Single substitutions in a minibinder against a GNAT-family acetyltransferase from Catonella

Target acetyltransferase: MGTFLSGIKQNLCSNSLVLIKPIEDETDLWYAVEECKITSEQMEYVNPASFSVGRAYLAPENNVPCVIYNNENKRVGFISFRKIVLNKKGFNWSFFIDKNYQNKGLGRATAECAIKTLQKLDSNMPIFLTTEQNNELAQRLYII

Starting 64-residue minibinder: SARIRLSEDGKTITIDLPTAGMTTSEILDQMEGFMALARRMGKRVEFVIYEAANLLRAPFPPKQ

Backbone model:
């Protein structure tokens, strides 16, 4: 992993509800790709974790896939940090909370932690986030 | 203060959200407000969250 992974690791924060940890072993990888599930309706609006991990394989300097843990040390979701370098530099992410752990404030807690991590890494880089129109489920991925 | 922009096709609003002096909780409160607005308008919402006042006005990168 290049400077992006080390930068994320050095600036990761947690809060009272969540901890974000880069995927560095097969147990976390298996959780992210195979065990972390969202509803079929939600799958229409996010890339699967396997695609995000594949992106990190192809471009490790720009992609850091992670597992989200709760305050009971349970795996509860997936987030991938991405650095955009073409045309205009910035950060974004793709994330979802495991359907068995939704509606408990973990999505919002994850977004707060992720924004803080990226701002600590480079406060001069904008964060670009997109949600789908008329889609409570996509918005819930950011705030549930 | 936040700047609201409308896409050429009218289907997306983009919120340029300055965050200097804001906590992450305050940032999320603002984002939630704009997401609720976009939902009422039937539009997709995009955010550009930035701290420095000297960010460029260039077009946003394509969605990934």

All structures and effects on binding reported here were computed, not measured.

(1) Applied to the starting binder, the first parent sequence, Ile49→Val was predicted to disfavor binding and was not retained. In the binder's third strand, Ile49 formed a backbone hydrogen bond with target Ile127 and packed against target Leu129. Valine kept the hydrogen bond but lost the packing, suggesting that a side chain one carbon shorter no longer reached this hydrophobic surface.

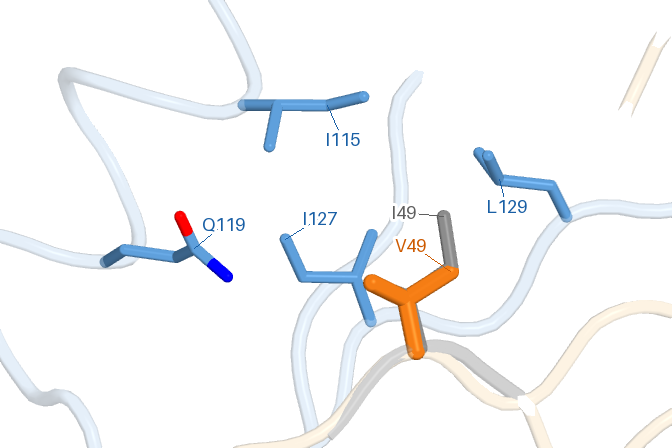
Ile49→Val near target Ile115, Gln119, Ile127 and Leu129, with the old side chain in gray, the new one in orange and target residues in blue. In every panel, a dashed line is a polar contact in that particular model; the text counts only contacts that most of the models share.

(2) The predicted outcome of Asp29→Asn was no real change in binding, and the parent sequence was kept. In the binder's first helix, the salt bridge from Asp29 to target Arg108 became a hydrogen bond. Elsewhere, binder Met35 gained contact with target Thr131, and binder Pro59 with target Pro126. A neutral polar partner for the arginine appeared sufficient here.

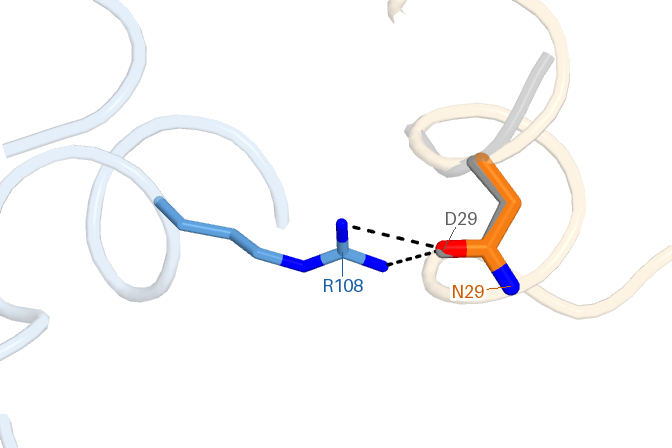
Asp29→Asn beside target Arg108.

(3) The Arg39→His variant was expected to bind about as tightly as the parent sequence and was set aside. Arg39, in the first helix, had hydrogen-bonded to target Gln139, whereas histidine rested against target Glu136. Either the hydrogen bond contributed little or the new contact compensated for it.

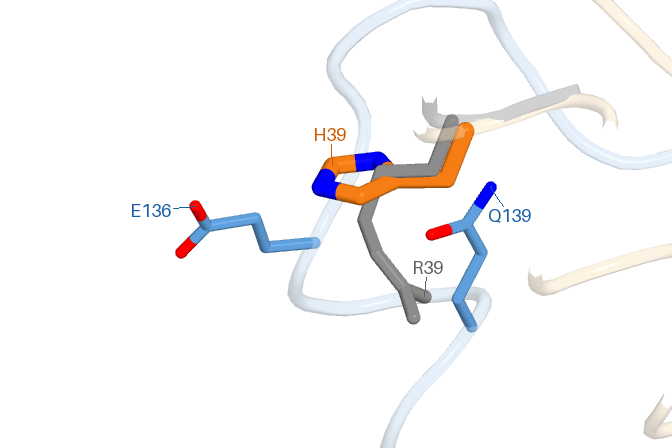
Arg39→His with target Glu136 and Gln139.

(4) Against the target, the Leu28→Pro variant was predicted to perform far worse than the parent sequence and was rejected. Leu28 had packed from the first helix against Arg108, Ala111 and Glu112 on a target helix, but the variant could not be docked with confidence. Proline offers less nonpolar reach and lacks the amide hydrogen needed within a helix, so both lost packing and helix distortion may have contributed.

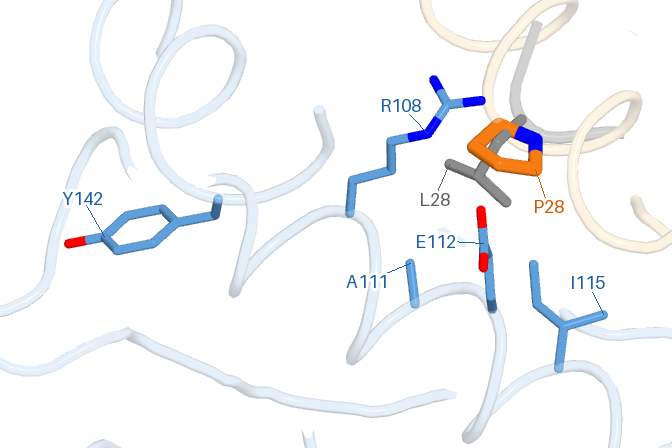
Leu28→Pro with target Arg108, Ala111, Glu112, Ile115 and Tyr142.

(5) The computed effect of Lys63→Pro was that binding became neither stronger nor weaker, so the lysine stayed. Neither residue made persistent contact with the target from this loop near the binder's C-terminus, which probably explains why removing a charge and restricting the backbone mattered so little.

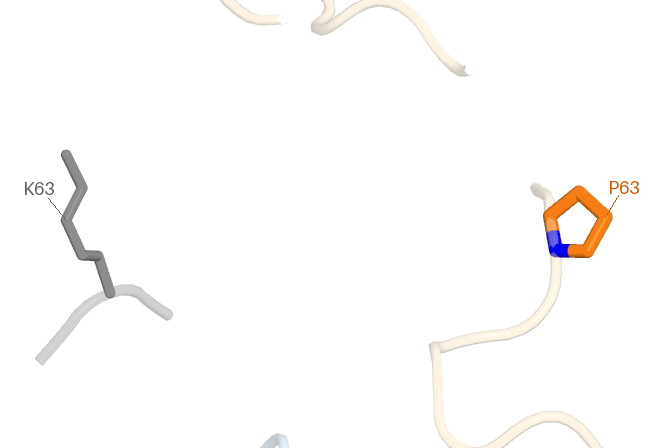
Lys63→Pro, with the old binder laid onto the new pose and no target residue close enough to draw.

(6) Our calculations indicated that Phe47→Thr strongly disfavored complex formation, and it was discarded. In the third strand, Phe47 both packed against target Leu129 and shared a backbone hydrogen bond with it. No reliable bound arrangement emerged with threonine. Although threonine suits β-strands, its small, partly polar side chain was presumably a poor replacement for the broad hydrophobic ring.

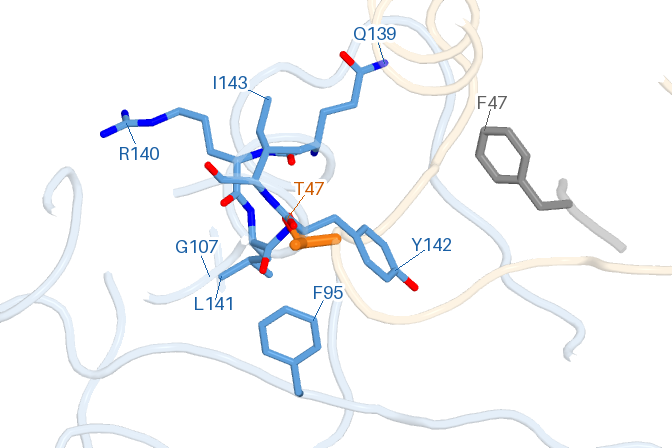
Phe47→Thr laid onto the earlier design's pose, with target residues including Phe95, Gln139, Tyr142 and Ile143.

(7) Applied to the parent sequence, Phe47→Leu was predicted to disfavor binding and was not adopted. Leucine preserved both interactions with target Leu129. Binder Leu28 and Met35 gained contacts with target Ile115 and Thr131, respectively, while binder Thr19 lost its hydrogen bond to target Gln119. The smaller penalty than with threonine suggested that hydrophobicity sustained the pose, but that the larger aromatic ring filled the site better.

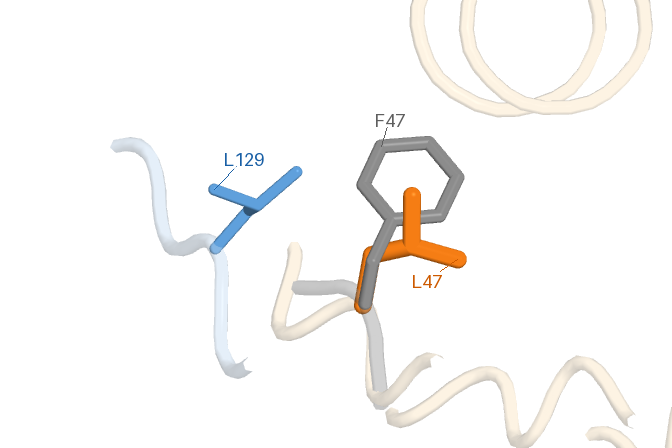
Phe47→Leu against target Leu129.

(8) The modelled outcome of Arg39→Gln was essentially unchanged binding, and the parent sequence stood. Glutamine only grazed target Glu136 and Gln139, without the hydrogen bond that arginine had made to the latter. Together with the histidine variant, this implied that the bond was dispensable.

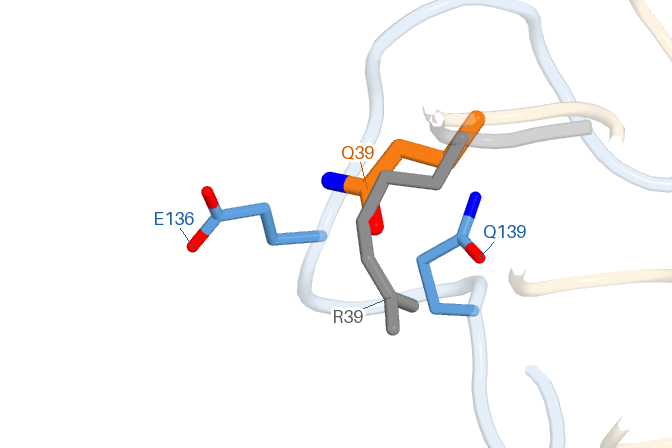
Arg39→Gln near target Glu136 and Gln139.

(9) The Lys63→Leu variant and the parent sequence were predicted to bind about equally, and the substitution was dropped. Like lysine and proline, leucine found no lasting partner on the target from this loop. Added hydrophobicity apparently offered nothing where there was no target surface to cover.

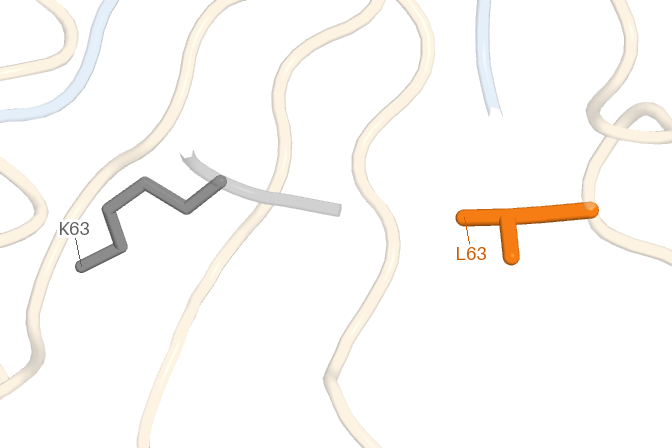
Lys63→Leu, with the old binder laid onto the new pose and no target residue within drawing range.

(10) In the calculations, the Pro59→Arg variant performed on par with the parent sequence, which remained in place. Position 59 lay in the binder's fourth strand, and neither proline nor arginine engaged the target consistently. In this sequence, the added positive charge brought no evident benefit.

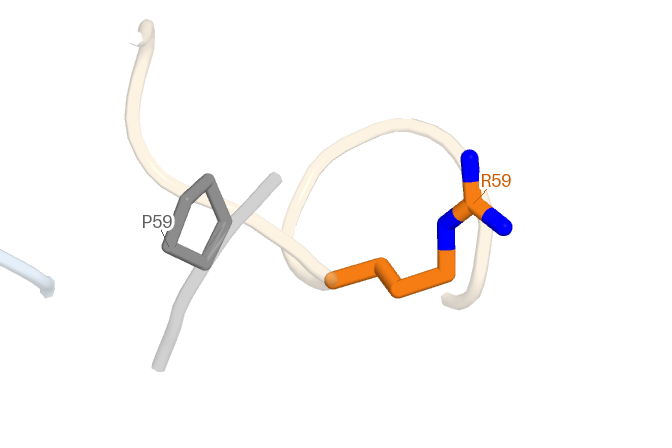
Pro59→Arg, with the old binder laid onto the new pose and no target residue near enough to show.

(11) The predicted effect of Phe47→Gln was that binding became much weaker, and phenylalanine was retained. The packing and backbone hydrogen bond with target Leu129 gave way to an uncertain pose. Glutamine is longer than threonine yet fared similarly, whereas leucine had preserved the complex, so the site seemed to require nonpolar bulk.

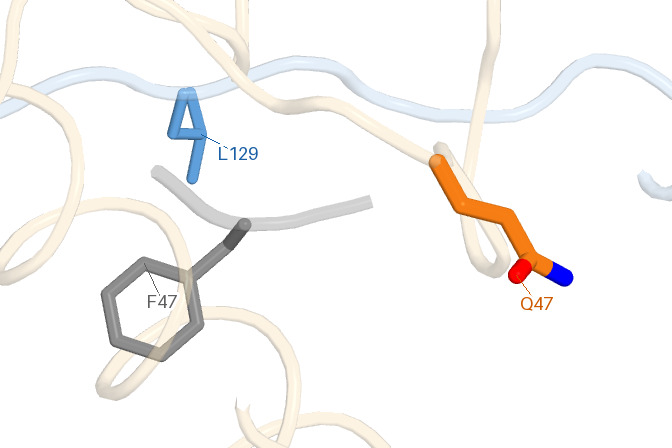
Phe47→Gln laid onto the earlier design's pose, beside target Leu129.

(12) Our calculations indicated that Glu32→Asp was neutral toward complex formation, and it was not carried forward. The shorter acid in the first helix kept the salt bridge to target Arg108 and packed against target Tyr142 instead of Ile143. Binder Leu28 gained contact with target Ile115, while binder Thr24 lost contact with target Lys116. The flexible arginine could apparently accommodate an acid of either length.

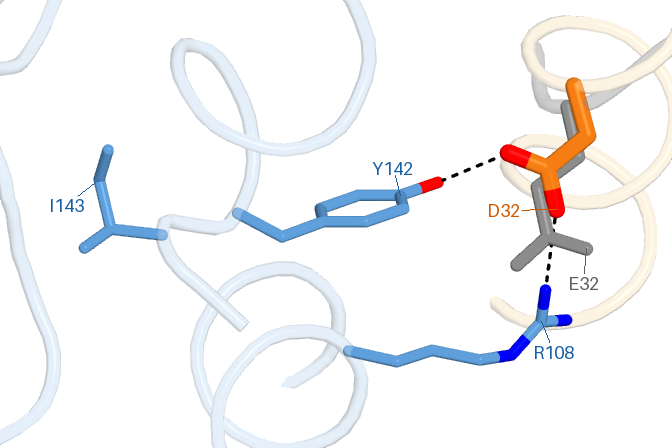
Glu32→Asp with target Arg108, Tyr142 and Ile143.

(13) Introduced into the parent sequence, Tyr50→Asp was predicted to disfavor binding severely and was rejected. Tyr50, in the third strand, had lain against target Pro126, and the variant yielded no trustworthy model of the complex. Aromatic rings pack well on proline, whereas aspartate is small, charged and poorly suited to strands; any of these differences could have been responsible.

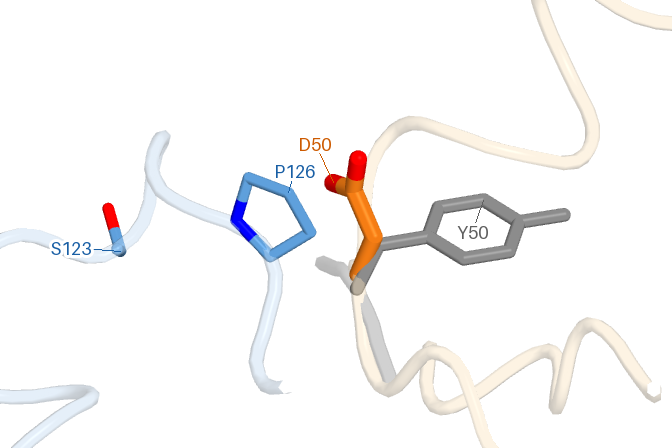
Tyr50→Asp near target Ser123 and Pro126.

(14) The predicted outcome of Glu51→Pro was a gain in binding, and this variant became the parent sequence. In the loop after the third strand, glutamate had contacted target Ser123, whereas proline packed against target Asn124, Met125 and Pro126. Binder Ile49 gained packing with target Ile115 and Ile127, although binder Thr19 lost its hydrogen bond to target Gln119. The rigid, uncharged ring may have helped seat the end of the strand against the target.

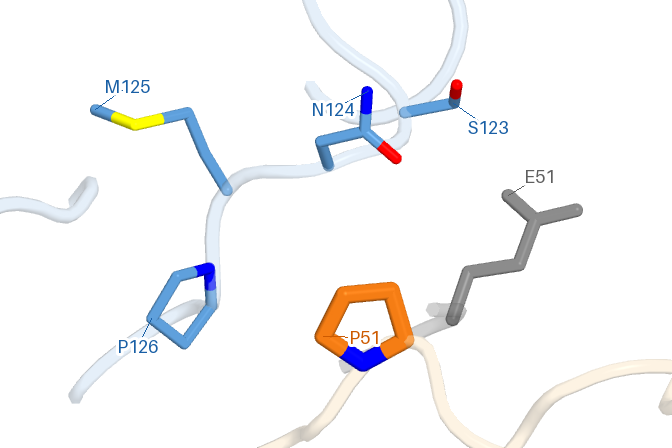
Glu51→Pro beside target Ser123, Asn124, Met125 and Pro126.

(15) The Pro59→Arg variant, now made with Pro51 present, was predicted to bind far more tightly than the parent sequence and replaced it. Arg59 still had no stable contact with the target. Elsewhere, binder Ala52 gained a backbone hydrogen bond with target Ser123, binder Pro51 met target Gln119, and binder Leu28 reached target Ile115. Binder Ile27 lost contact with target Ile115, as did binder Glu32 and Met35 with target Ile143. These shifts did not clearly explain so large a gain. Because the same substitution had been neutral alongside Glu51, its effect was probably indirect and dependent on Pro51.

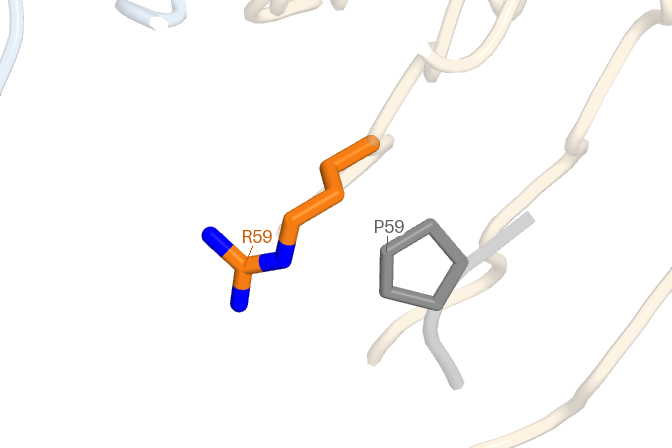
Pro59→Arg in the Pro51 background, with the old binder laid onto the new pose and no target residue close enough to draw.

(16) Against the target, the Ile49→Ala variant was computed to perform far worse than the new parent sequence and was discarded. Alanine maintained the backbone hydrogen bond with target Ile127 but lost the packing against target Ile115 and Leu129. As with valine, strand pairing survived, suggesting that the penalty arose from leaving hydrophobic space unfilled between the target's helix and strand.

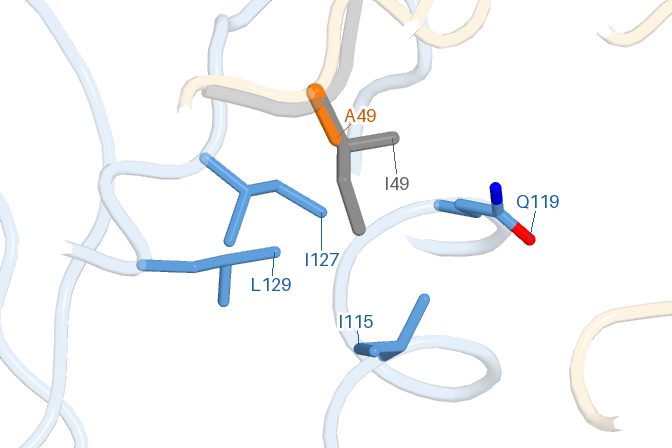
Ile49→Ala with target Ile115, Gln119, Ile127 and Leu129.

(17) The expected effect of Thr24→Val was that binding grew neither stronger nor weaker, so threonine was kept. From the first helix, both residues packed against target Glu112, Ile115 and Lys116. Valine has nearly the same shape with a methyl in place of the hydroxyl, which implied that the hydroxyl was not essential.

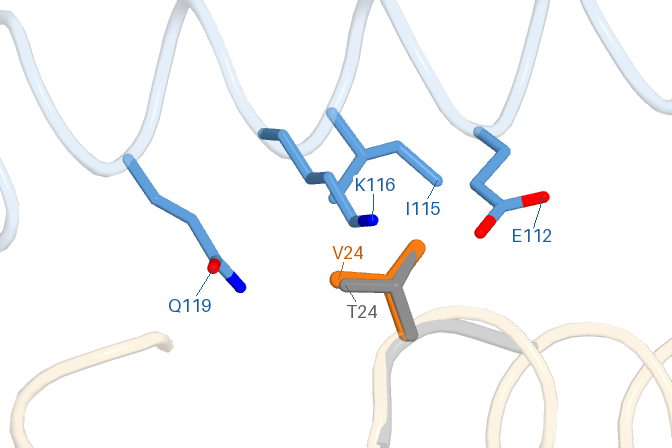
Thr24→Val against target Glu112, Ile115, Lys116 and Gln119.

(18) Our calculations indicated that Leu28→Lys greatly disfavored complex formation, and it was not retained. Leucine had been nestled among target Arg108, Ala111, Glu112 and Ile115, but with lysine the binder's placement became unreliable. Burying a positive charge beside Arg108 was probably costly. Since lysine, unlike proline, is compatible with helices, the two variants together pointed to a need for leucine's hydrophobic packing.

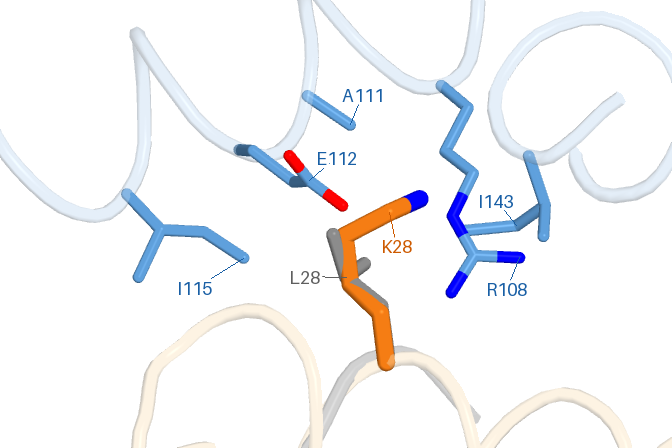
Leu28→Lys with target Arg108, Ala111, Glu112, Ile115 and Ile143.

(19) Applied to the parent sequence, Thr24→Ile was predicted to be binding-neutral and was not adopted. Isoleucine touched the same target residues, Glu112, Ile115 and Lys116, while binder Met35 regained contact with target Ile143. As with valine, greater hydrophobicity conferred no advantage, perhaps because two of these three neighbors were charged.

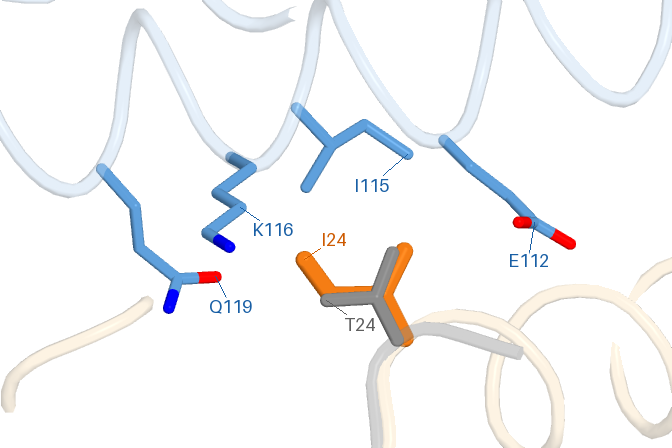
Thr24→Ile against target Glu112, Ile115, Lys116 and Gln119.

The best design overall carried Glu51→Pro/Pro59→Arg. It had a confidently modelled interface and was predicted to bind far better than the starting binder.

Final minibinder: SARIRLSEDGKTITIDLPTAGMTTSEILDQMEGFMALARRMGKRVEFVIYPAANLLRARFPPKQ

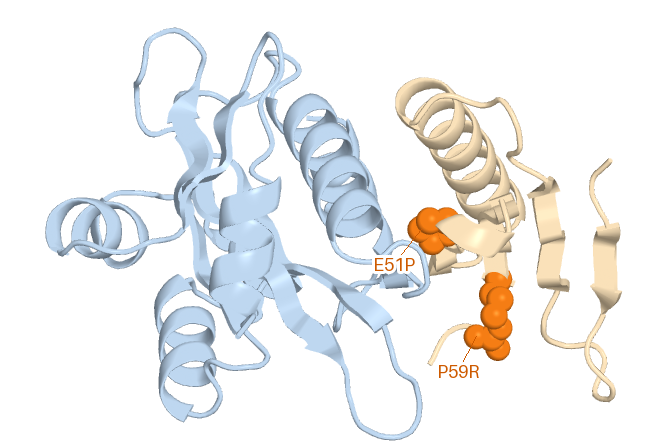
The final complex, with the target in pale blue, the binder in pale orange and the side chains changed by Glu51→Pro/Pro59→Arg as orange spheres.

Taken together, the predictions favored a binder that paired a strand with target Ile127 and Leu129 and laid a helix along the target helix spanning Arg108 to Lys116. Binder positions 28, 47, 49 and 50 appeared to carry this interface. The preferred residues were leucine at 28 against target Ala111 and Ile115, phenylalanine at 47 on target Leu129, isoleucine at 49 between target Ile115 and Leu129, and tyrosine at 50 on target Pro126. Proline was favored at 51, beside the target loop containing Ser123, and arginine at 59 helped only once that proline was present.

The remaining binder positions tested were more permissive. Target Arg108 accepted aspartate or asparagine at 29 and either acid at 32, position 24 tolerated all three β-branched residues, and the substitutions at 39 and 63 made little difference. The changes to avoid, according to the predictions, were proline or lysine at 28, polar or smaller side chains at 47, aspartate at 50, and shortening at 49, which was costly even when the backbone hydrogen bond remained intact.